# Side-chain chemistry of a minibinder against a cyanobacterial nucleotidyl transferase domain

The site considered here, on a polymerase nucleotidyl transferase domain-containing protein from Cyanobacteriota, sets exposed aromatic rings beside acidic, basic and neutral polar side chains. A binder must cover the nonpolar surface while compensating any charged group that it strips of water. A ranked series of mutants of a 91-residue helical minibinder illustrates this problem. All structures and binding effects described are computed, and none has been measured in a laboratory.

Target sequence: MNYLGSSTLTAQIPIAHGLMISGESLKKICQHWQIVELSLFGSILREDFNVDSDIDVLVEFAAAARITFFDLDVIEQQLSQLFNRPVDVVTKPAIQQSHNPIRRQNILANSKVIYEQR

Starting binder sequence: HSDEAQEREHKHINKVRRQFIRKVGKIEKLEDGEERKRELLKAIDDVLRKVKNKRVRAVMLKARSIVENEPAEEVMRKLWELLHENDAEFQ

Predicted complex (target, then binder):
Amino acid sequence: MNYLGSSTLTAQIPIAHGLMISGESLKKICQHWQIVELSLFGSILREDFNVDSDIDVLVEFAAAARITFFDLDVIEQQLSQLFNRPVDVVTKPAIQQSHNPIRRQNILANSKVIYEQR
Amino acid sequence: HSDEAQEREHKHINKVRRQFIRKVGKIEKLEDGEERKRELLKAIDDVLRKVKNKRVRAVMLKARSIVENEPAEEVMRKLWELLHENDAEFQ
């Protein structure tokens, strides 16, 4: 019985600019790394996004997660494969600690959540 | 205007960070301690050449001091600790 495969046809989520990604793949990546929230920010949410633009992603990990710089590189690679473009990962604590208040406010106020653990 | 310049700076720093972290991970696996030291110094100096941000540069100068001055068996641990403690400067 292959009708469980039909759920993959409806599992695509629209993100922006006509881009669609597998919701199932996003969920698997987030669950593996204990990501509790993943948001888009930057040019992908604006009209100046183009074929050469990277995708900026803001991630929040569960408090128990122990994520290294090497882990962040792997996460970026997995997300880049999912989005079929380069992805830059920024962590929520790093933005909250930023010495640049304009950057901190802009990212935190203008992000779009695309994954959230319920 | 200044938002665009700040965005470009952070994207540049993030790209350099990614390259640096990958290189440090590969260097860590080298068996020869003098080769590891030489390659770490080259990687740190490459970041110093590419990045103007004073906070990032300050972290890299501390990294250079660790590689130059710490006992060989402590270098990688202290280097990773430094980078982790200053994570926000690279994002």

Each mutant is made from the running best, initially the starting design, and is compared with it. Substitutions are always in the binder, and target residues are identified as such.

## The central face of helix 1

The first mutant is N14S/R17E. N14 only grazes target E76, D88 and V89, whereas R17 lies against target F69 and forms a salt bridge with E76. Given these substitutions, the model would expect greatly diminished binding. No reliable pose emerges. Placing a carboxylate beside target E76 is a plausible cause, although its effect cannot be separated from that of the serine.

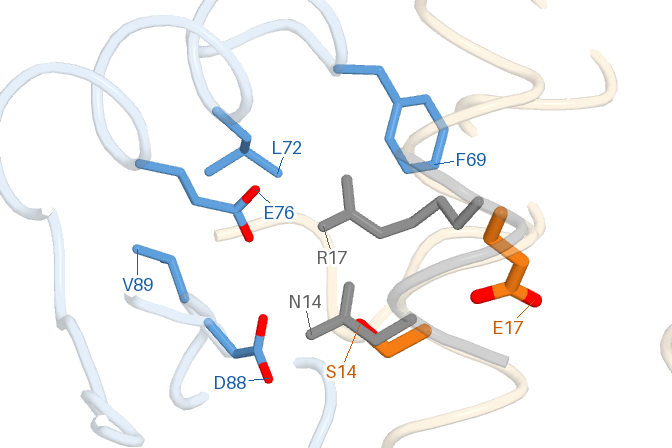
R17E and N14S laid onto the earlier design's pose near target F69, E76 and D88, with old side chains gray, new ones orange and target residues blue. Throughout, dashed lines are the polar contacts of just the one model drawn; the discussion ignores those that don't recur across predictions.

H10L/R22H/A88D alters a histidine resting on target R103, an arginine paired with target D73 and an alanine touching target A94. This mutant's predicted grip is far looser than before. It cannot be placed with confidence, and the loss of the arginine's charge is only one possible explanation.

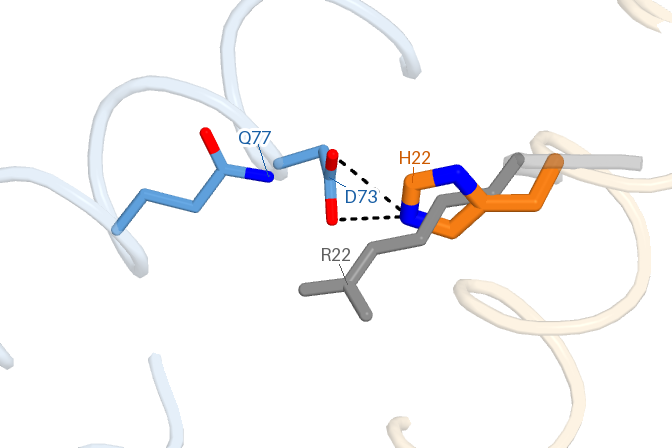
R22H beside target D73 and Q77.

In H10Q/I21L, the histidine against target R103 changes along with an isoleucine that packs against target F69 and F70. Should the binder carry both, its affinity is expected to fall steeply. The binding mode becomes uncertain. Since neither substitution is chemically drastic, side-chain shape probably matters at one or both positions.

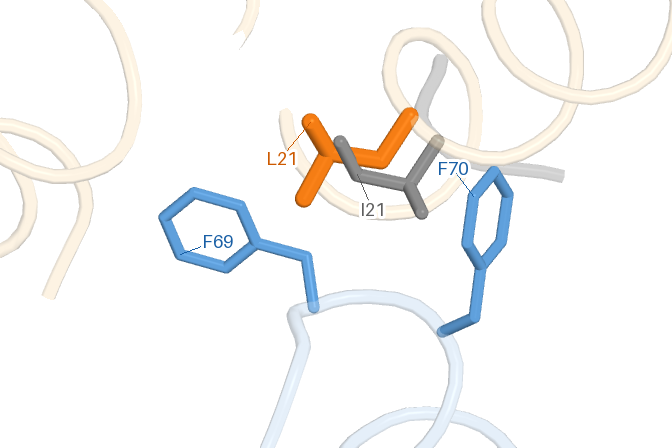
I21L beside target F69 and F70.

## Helices 3 and 4 alongside helix 1

R55N shortens a helix 3 residue that leans on target H99. The model would expect essentially unaltered binding, and the substitution is not kept. Asparagine scarcely reaches the histidine, which suggests that this packing contributes little to the starting design.

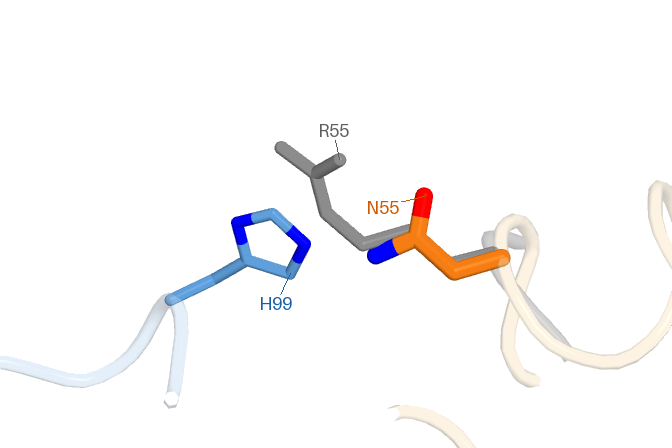
R55N beside target H99.

R17L/I21V/R55L replaces the arginines that meet target F69, E76 and H99 with leucines, and trims the isoleucine on target F69 and F70. The computed grip is much looser. With no dependable pose, one can only infer that losing the salt bridge to target E76, reducing coverage of the rings, or both, is costly.

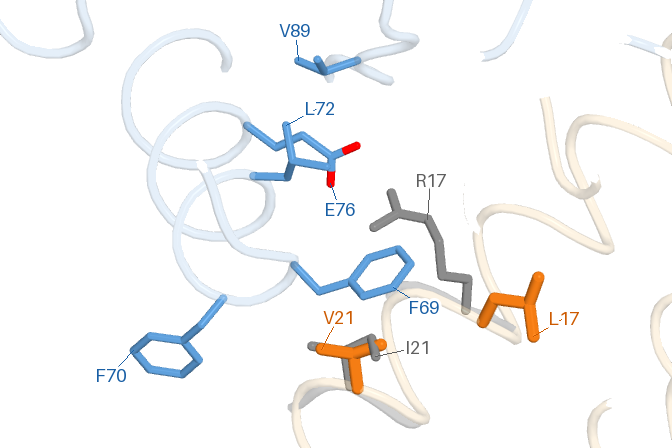
I21V and R17L laid onto the earlier design's pose near target F69, F70 and E76.

L83K changes a helix 4 leucine that sits against target F69. With lysine here, predicted affinity falls sharply. No convincing complex forms, probably because a charged amine is expensive to desolvate beside a nonpolar patch.

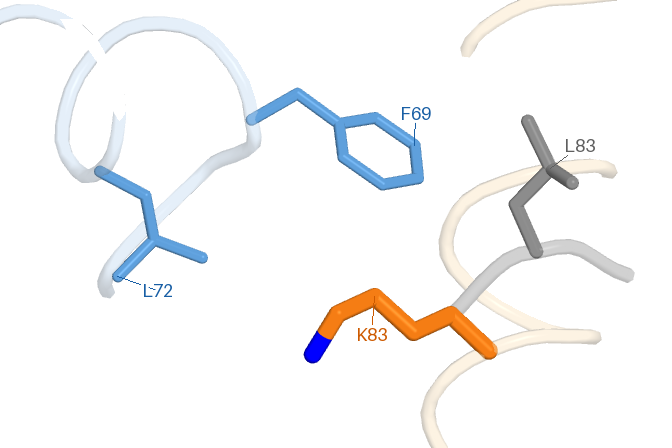
L83K beside target F69 and L72.

R17Q/R55A/A88M affects contacts with target F69 and E76, with H99, and with A94, respectively. Given this combination, the model would expect severely diminished binding. The pose is unresolved. Glutamine cannot preserve the salt bridge, but the bulk of methionine could also be responsible.

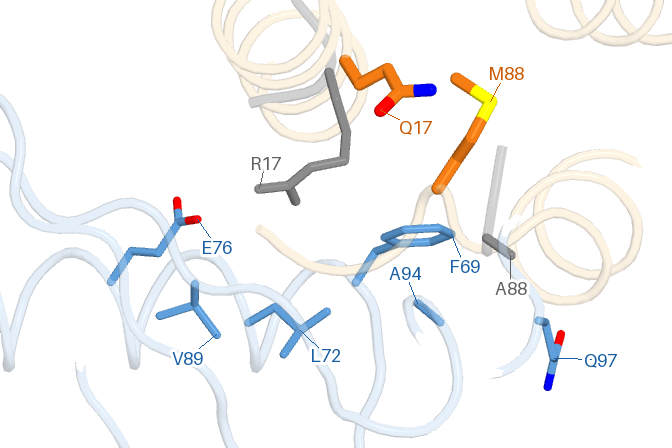
R17Q and A88M laid onto the earlier design's pose near target F69, E76 and A94.

## The acidic patch and the binder's C-terminus

N14K/R18T/L83M changes the asparagine lying loosely near target E76, D88 and V89, the arginine bridging target E76 and D88, and the leucine on target F69. The modelled grip is about as tight as before, so the starting design stays. K14 pairs with target E76 and hydrogen-bonds to the V89 backbone, T18 merely brushes target D73, and M83 maintains the contact with target F69. The charge gained at position 14 may offset that lost at 18.

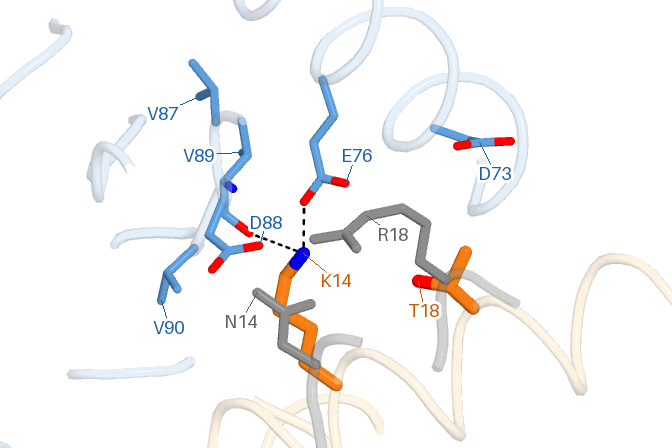
N14K and R18T near target D73, E76, D88 and V89.

R22V replaces the arginine that both packs against target D73 and pairs with its charge. Should the binder carry valine, its affinity is predicted to fall. The mutant has no well-defined pose, consistent with the ion pair helping to position helix 1.

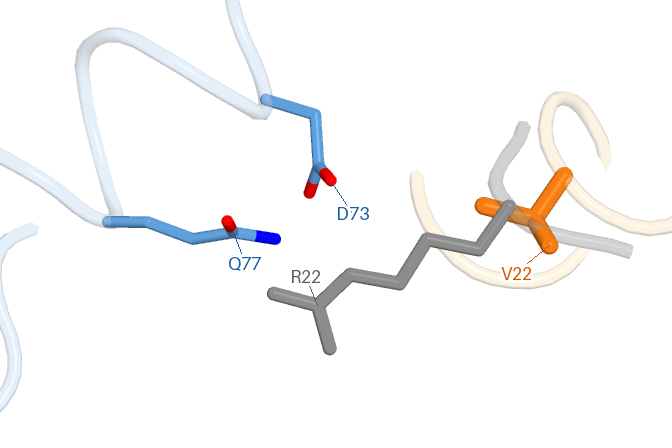
R22V beside target D73 and Q77.

N14M/Q91D alters the lightly engaged N14 and the terminal glutamine, which contacts target V90 and A94, hydrogen-bonds to the target T91 backbone, and uses its own backbone to bond with target R103. The model would expect greatly weakened binding. No trustworthy pose results. Aspartate lacks glutamine's reach and side-chain donor, and methionine offers the nearby acids no partner, so either may contribute.

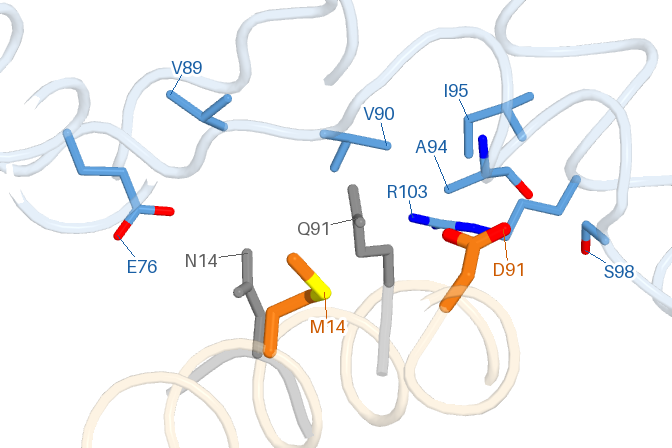
Q91D and N14M laid onto the earlier design's pose near target E76, V90, A94 and R103.

R55I/A88Q changes the residues lying against target H99 and A94. Its predicted hold is far looser, and the starting design remains the running best. The complex is again uncertain. Because position 55 tolerates asparagine, crowding by Q88 is a candidate, though a β-branched isoleucine might also disturb helix 3.

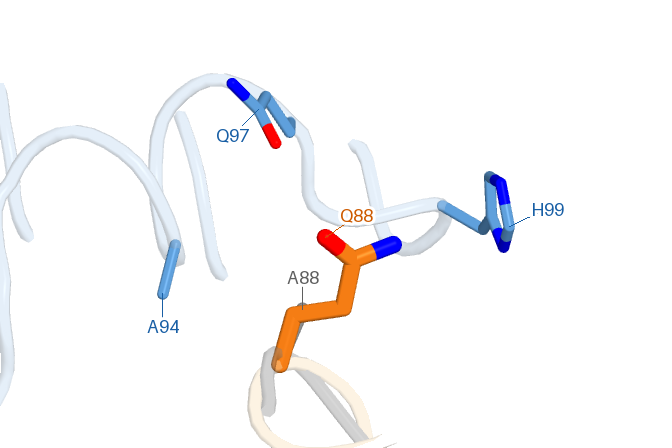
A88Q near target A94, Q97 and H99.

## The N-terminal half of helix 1

In D3L/Q6E, the original aspartate skims target I102 and N106, and the glutamine hydrogen-bonds to target N100. Should the binder carry this pair, its computed affinity rises, and the mutant becomes the running best. L3 settles against target N106, while E6 retains the hydrogen bond. Added packing by leucine is a likely reason, although neither substitution is tested alone.

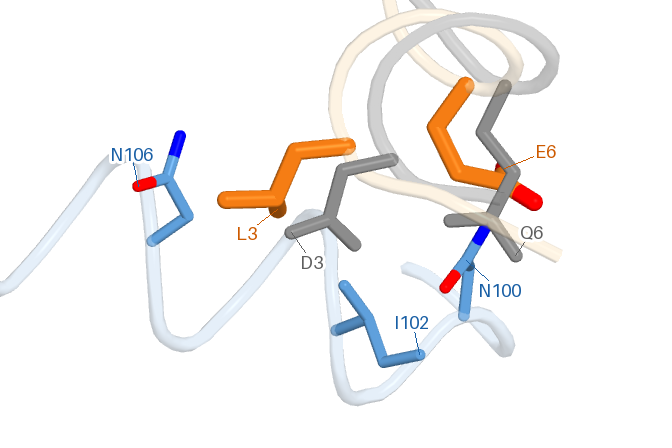
Q6E and D3L near target N100, I102 and N106.

E7D/R55K conserves the charges of a glutamate paired with target R46 and an arginine that now both packs against and hydrogen-bonds to target H99. The model would expect diminished binding, and the pair is dropped. D7 hardly reaches target R46 or R103, and K55 keeps the packing without the hydrogen bond. Charge alone appears insufficient when length and geometry change.

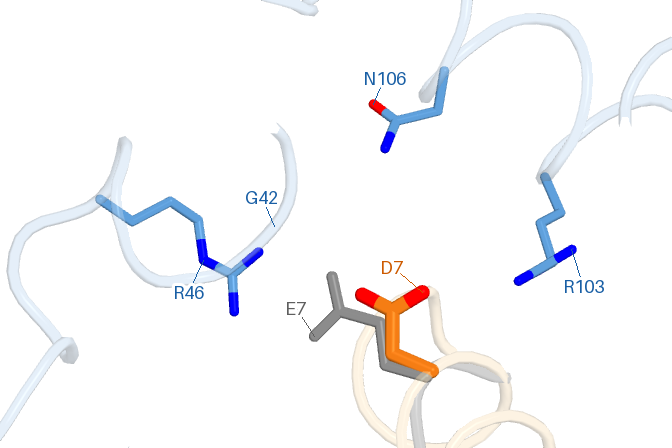
E7D near target R46, R103 and N106.

N14R replaces the asparagine at the margin of target E76, D88 and V89. This mutant's predicted grip is far tighter, and it becomes the running best. R14 forms salt bridges with target D56 and D88 and lies along D88 and V90. Elsewhere, binder H84 gains a hydrogen bond to the target F69 backbone, and binder A88 meets target Q97. A long cationic side chain apparently gains enough from the acids to outweigh its proximity to target R103.

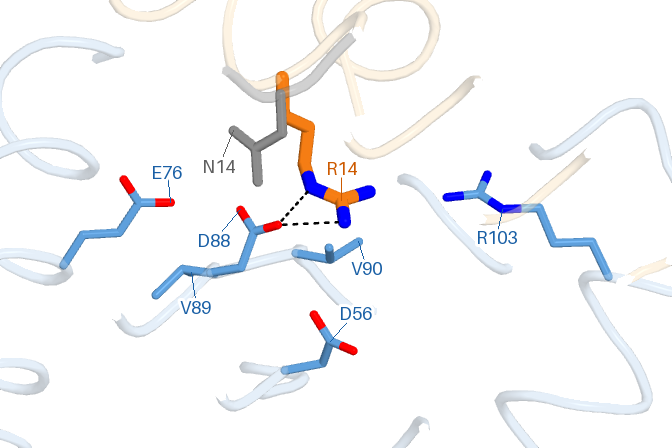
N14R near target D56, D88, V90 and R103.

## Helix 4 and the surroundings of the aromatic patch

A88D introduces a charge where alanine touches target A94 and Q97. With aspartate, affinity is expected to hold steady, and alanine is retained. The new side chain keeps the same neighbours, perhaps leaving its carboxylate solvated. This points towards H10L or R22H as the liability in H10L/R22H/A88D, though the background has since changed.

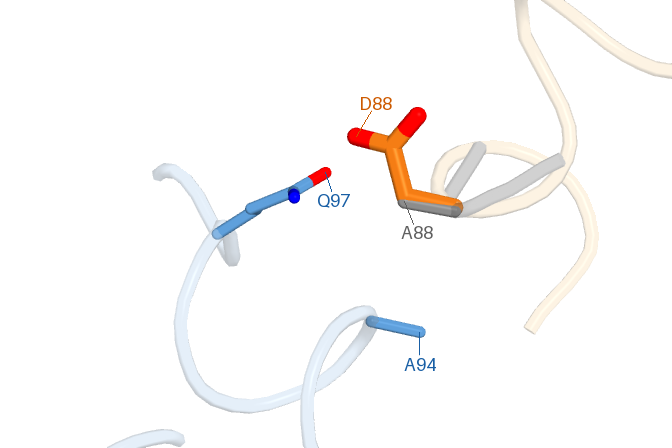
A88D beside target A94 and Q97.

E6S/W80V/D87M changes the hydrogen-bond partner of target N100, a tryptophan on target F70 and an aspartate on target F69. Given these substitutions, the model would expect improved binding, and all are carried forward. S6 preserves the hydrogen bond, V80 only brushes target F70, and M87 covers target F69 and L72. Binder V24 now meets target F70, while binder H84 loses its contacts with target T68 and F69. Exchanging a carboxylate for methionine on a nonpolar surface plausibly helps, but no mutant isolates that change.

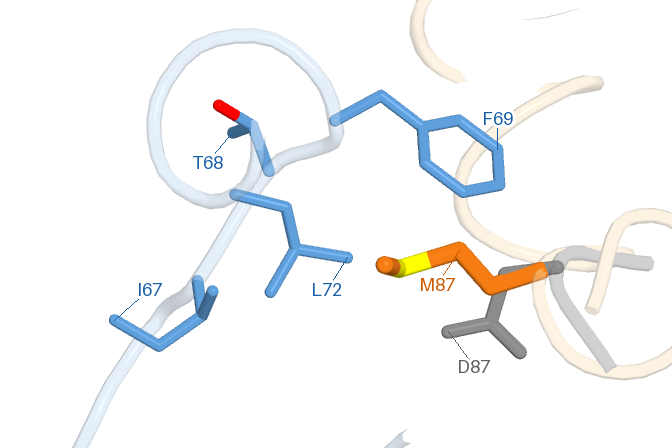
D87M near target I67, T68, F69 and L72.

R18F/R22Y puts aromatic rings in place of the arginines paired with target E76 and D88 and with target D73. The modelled grip is much looser, and the mutant is discarded. F18 rests on target D73, and Y22 finds no lasting partner. Binder R17 switches from target E76 to D73, and binder V24 leaves target F70. The rings seem unable to replace the ionic network.

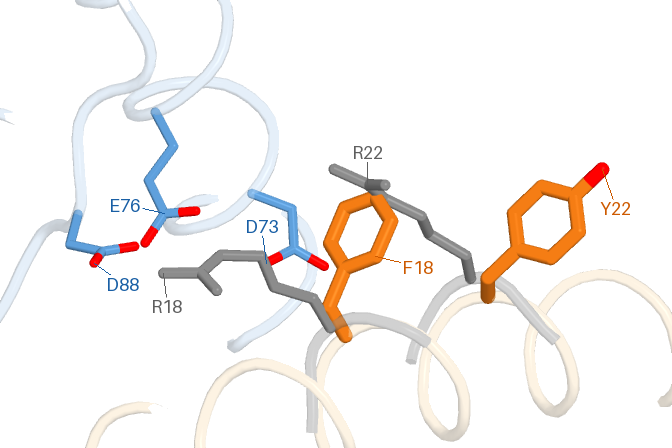
R18F and R22Y near target D73, E76 and D88.

G25I adds a side chain where glycine lies just within reach of target F70. Should the binder carry it, predicted affinity stays about level, so glycine remains. Both I25 and binder V80 now pack against that ring. The contacts do not explain why this brings no gain.

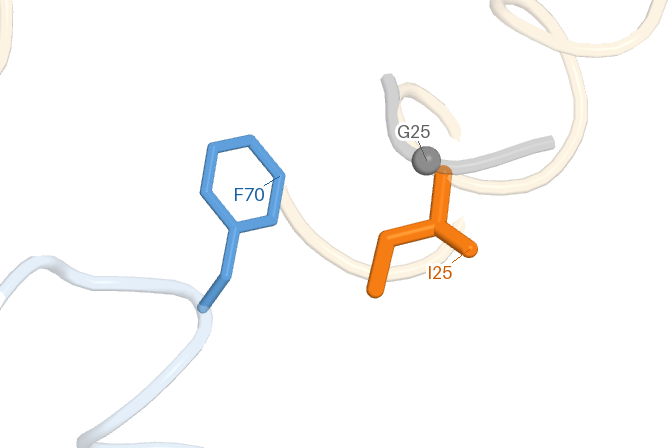
G25I beside target F70.

I21Y/V80F enlarges the isoleucine on target F69 and F70 and the valine at the edge of F70. The model would expect little change in binding, and the running best stands. Y21 contacts both rings and F80 packs against target F70. Binder E89 gains a hydrogen bond to target H99, and binder Q91 reaches target F69. These gains may be cancelled by losses, as binder R17, V24 and L83 give up their interactions with target E76, F70 and F69, respectively.

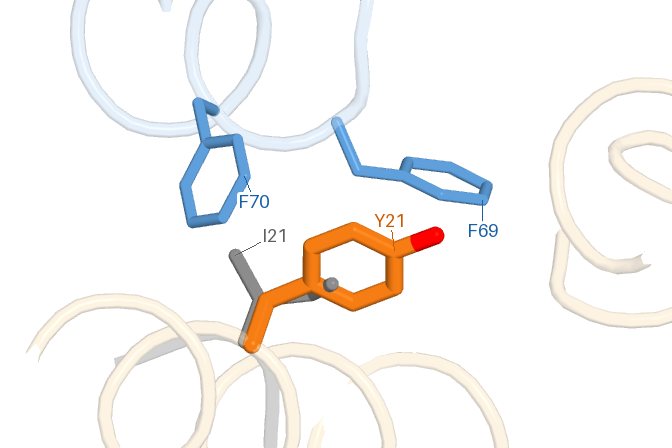
I21Y beside target F69 and F70.

## The interface as a whole

The best design in the series carries D3L/Q6S/N14R/W80V/D87M relative to the start. It is predicted to bind far better, with a confidently modelled interface.

Final binder sequence: HSLEASEREHKHIRKVRRQFIRKVGKIEKLEDGEERKRELLKAIDDVLRKVKNKRVRAVMLKARSIVENEPAEEVMRKLVELLHENMAEFQ

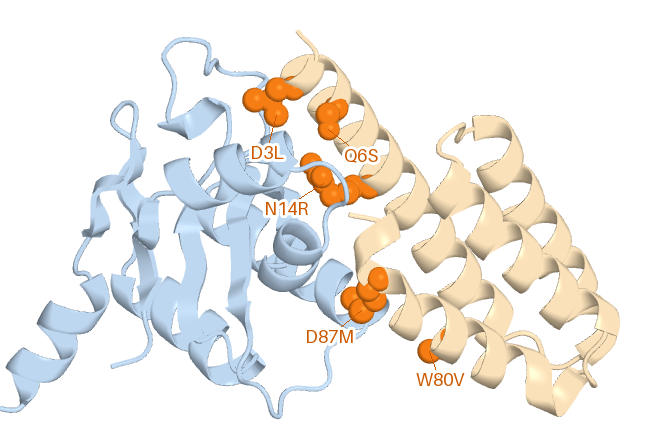
The final complex, with the target pale blue, the binder pale orange and side chains that differ from the start shown as orange spheres.

The predictions favor long cationic side chains along helix 1, where K11, R14, R17, R18 and R22 face target D56, D73, E76 and D88. Arginine at position 14 gives the clearest individual gain. Beside this network they favor nonpolar cover for target F69, F70 and L72, supplied by binder I21, V24, L83, M87 and F90. At the margins, binder L3 packs against target I102 and N106, a polar residue at position 6 bonds to target N100, H10 rests on target R103, and Q91 bonds to target T91 and R103. Support for these marginal positions comes only from combined substitutions.

Binder positions 55 and 88 tolerate some changes, and extra bulk around target F70 brings no predicted benefit. The predictions argue against removing the helix 1 arginines without a compensating charge, placing lysine at position 83, or assuming that a similar side chain will preserve a contact that depends on reach and shape.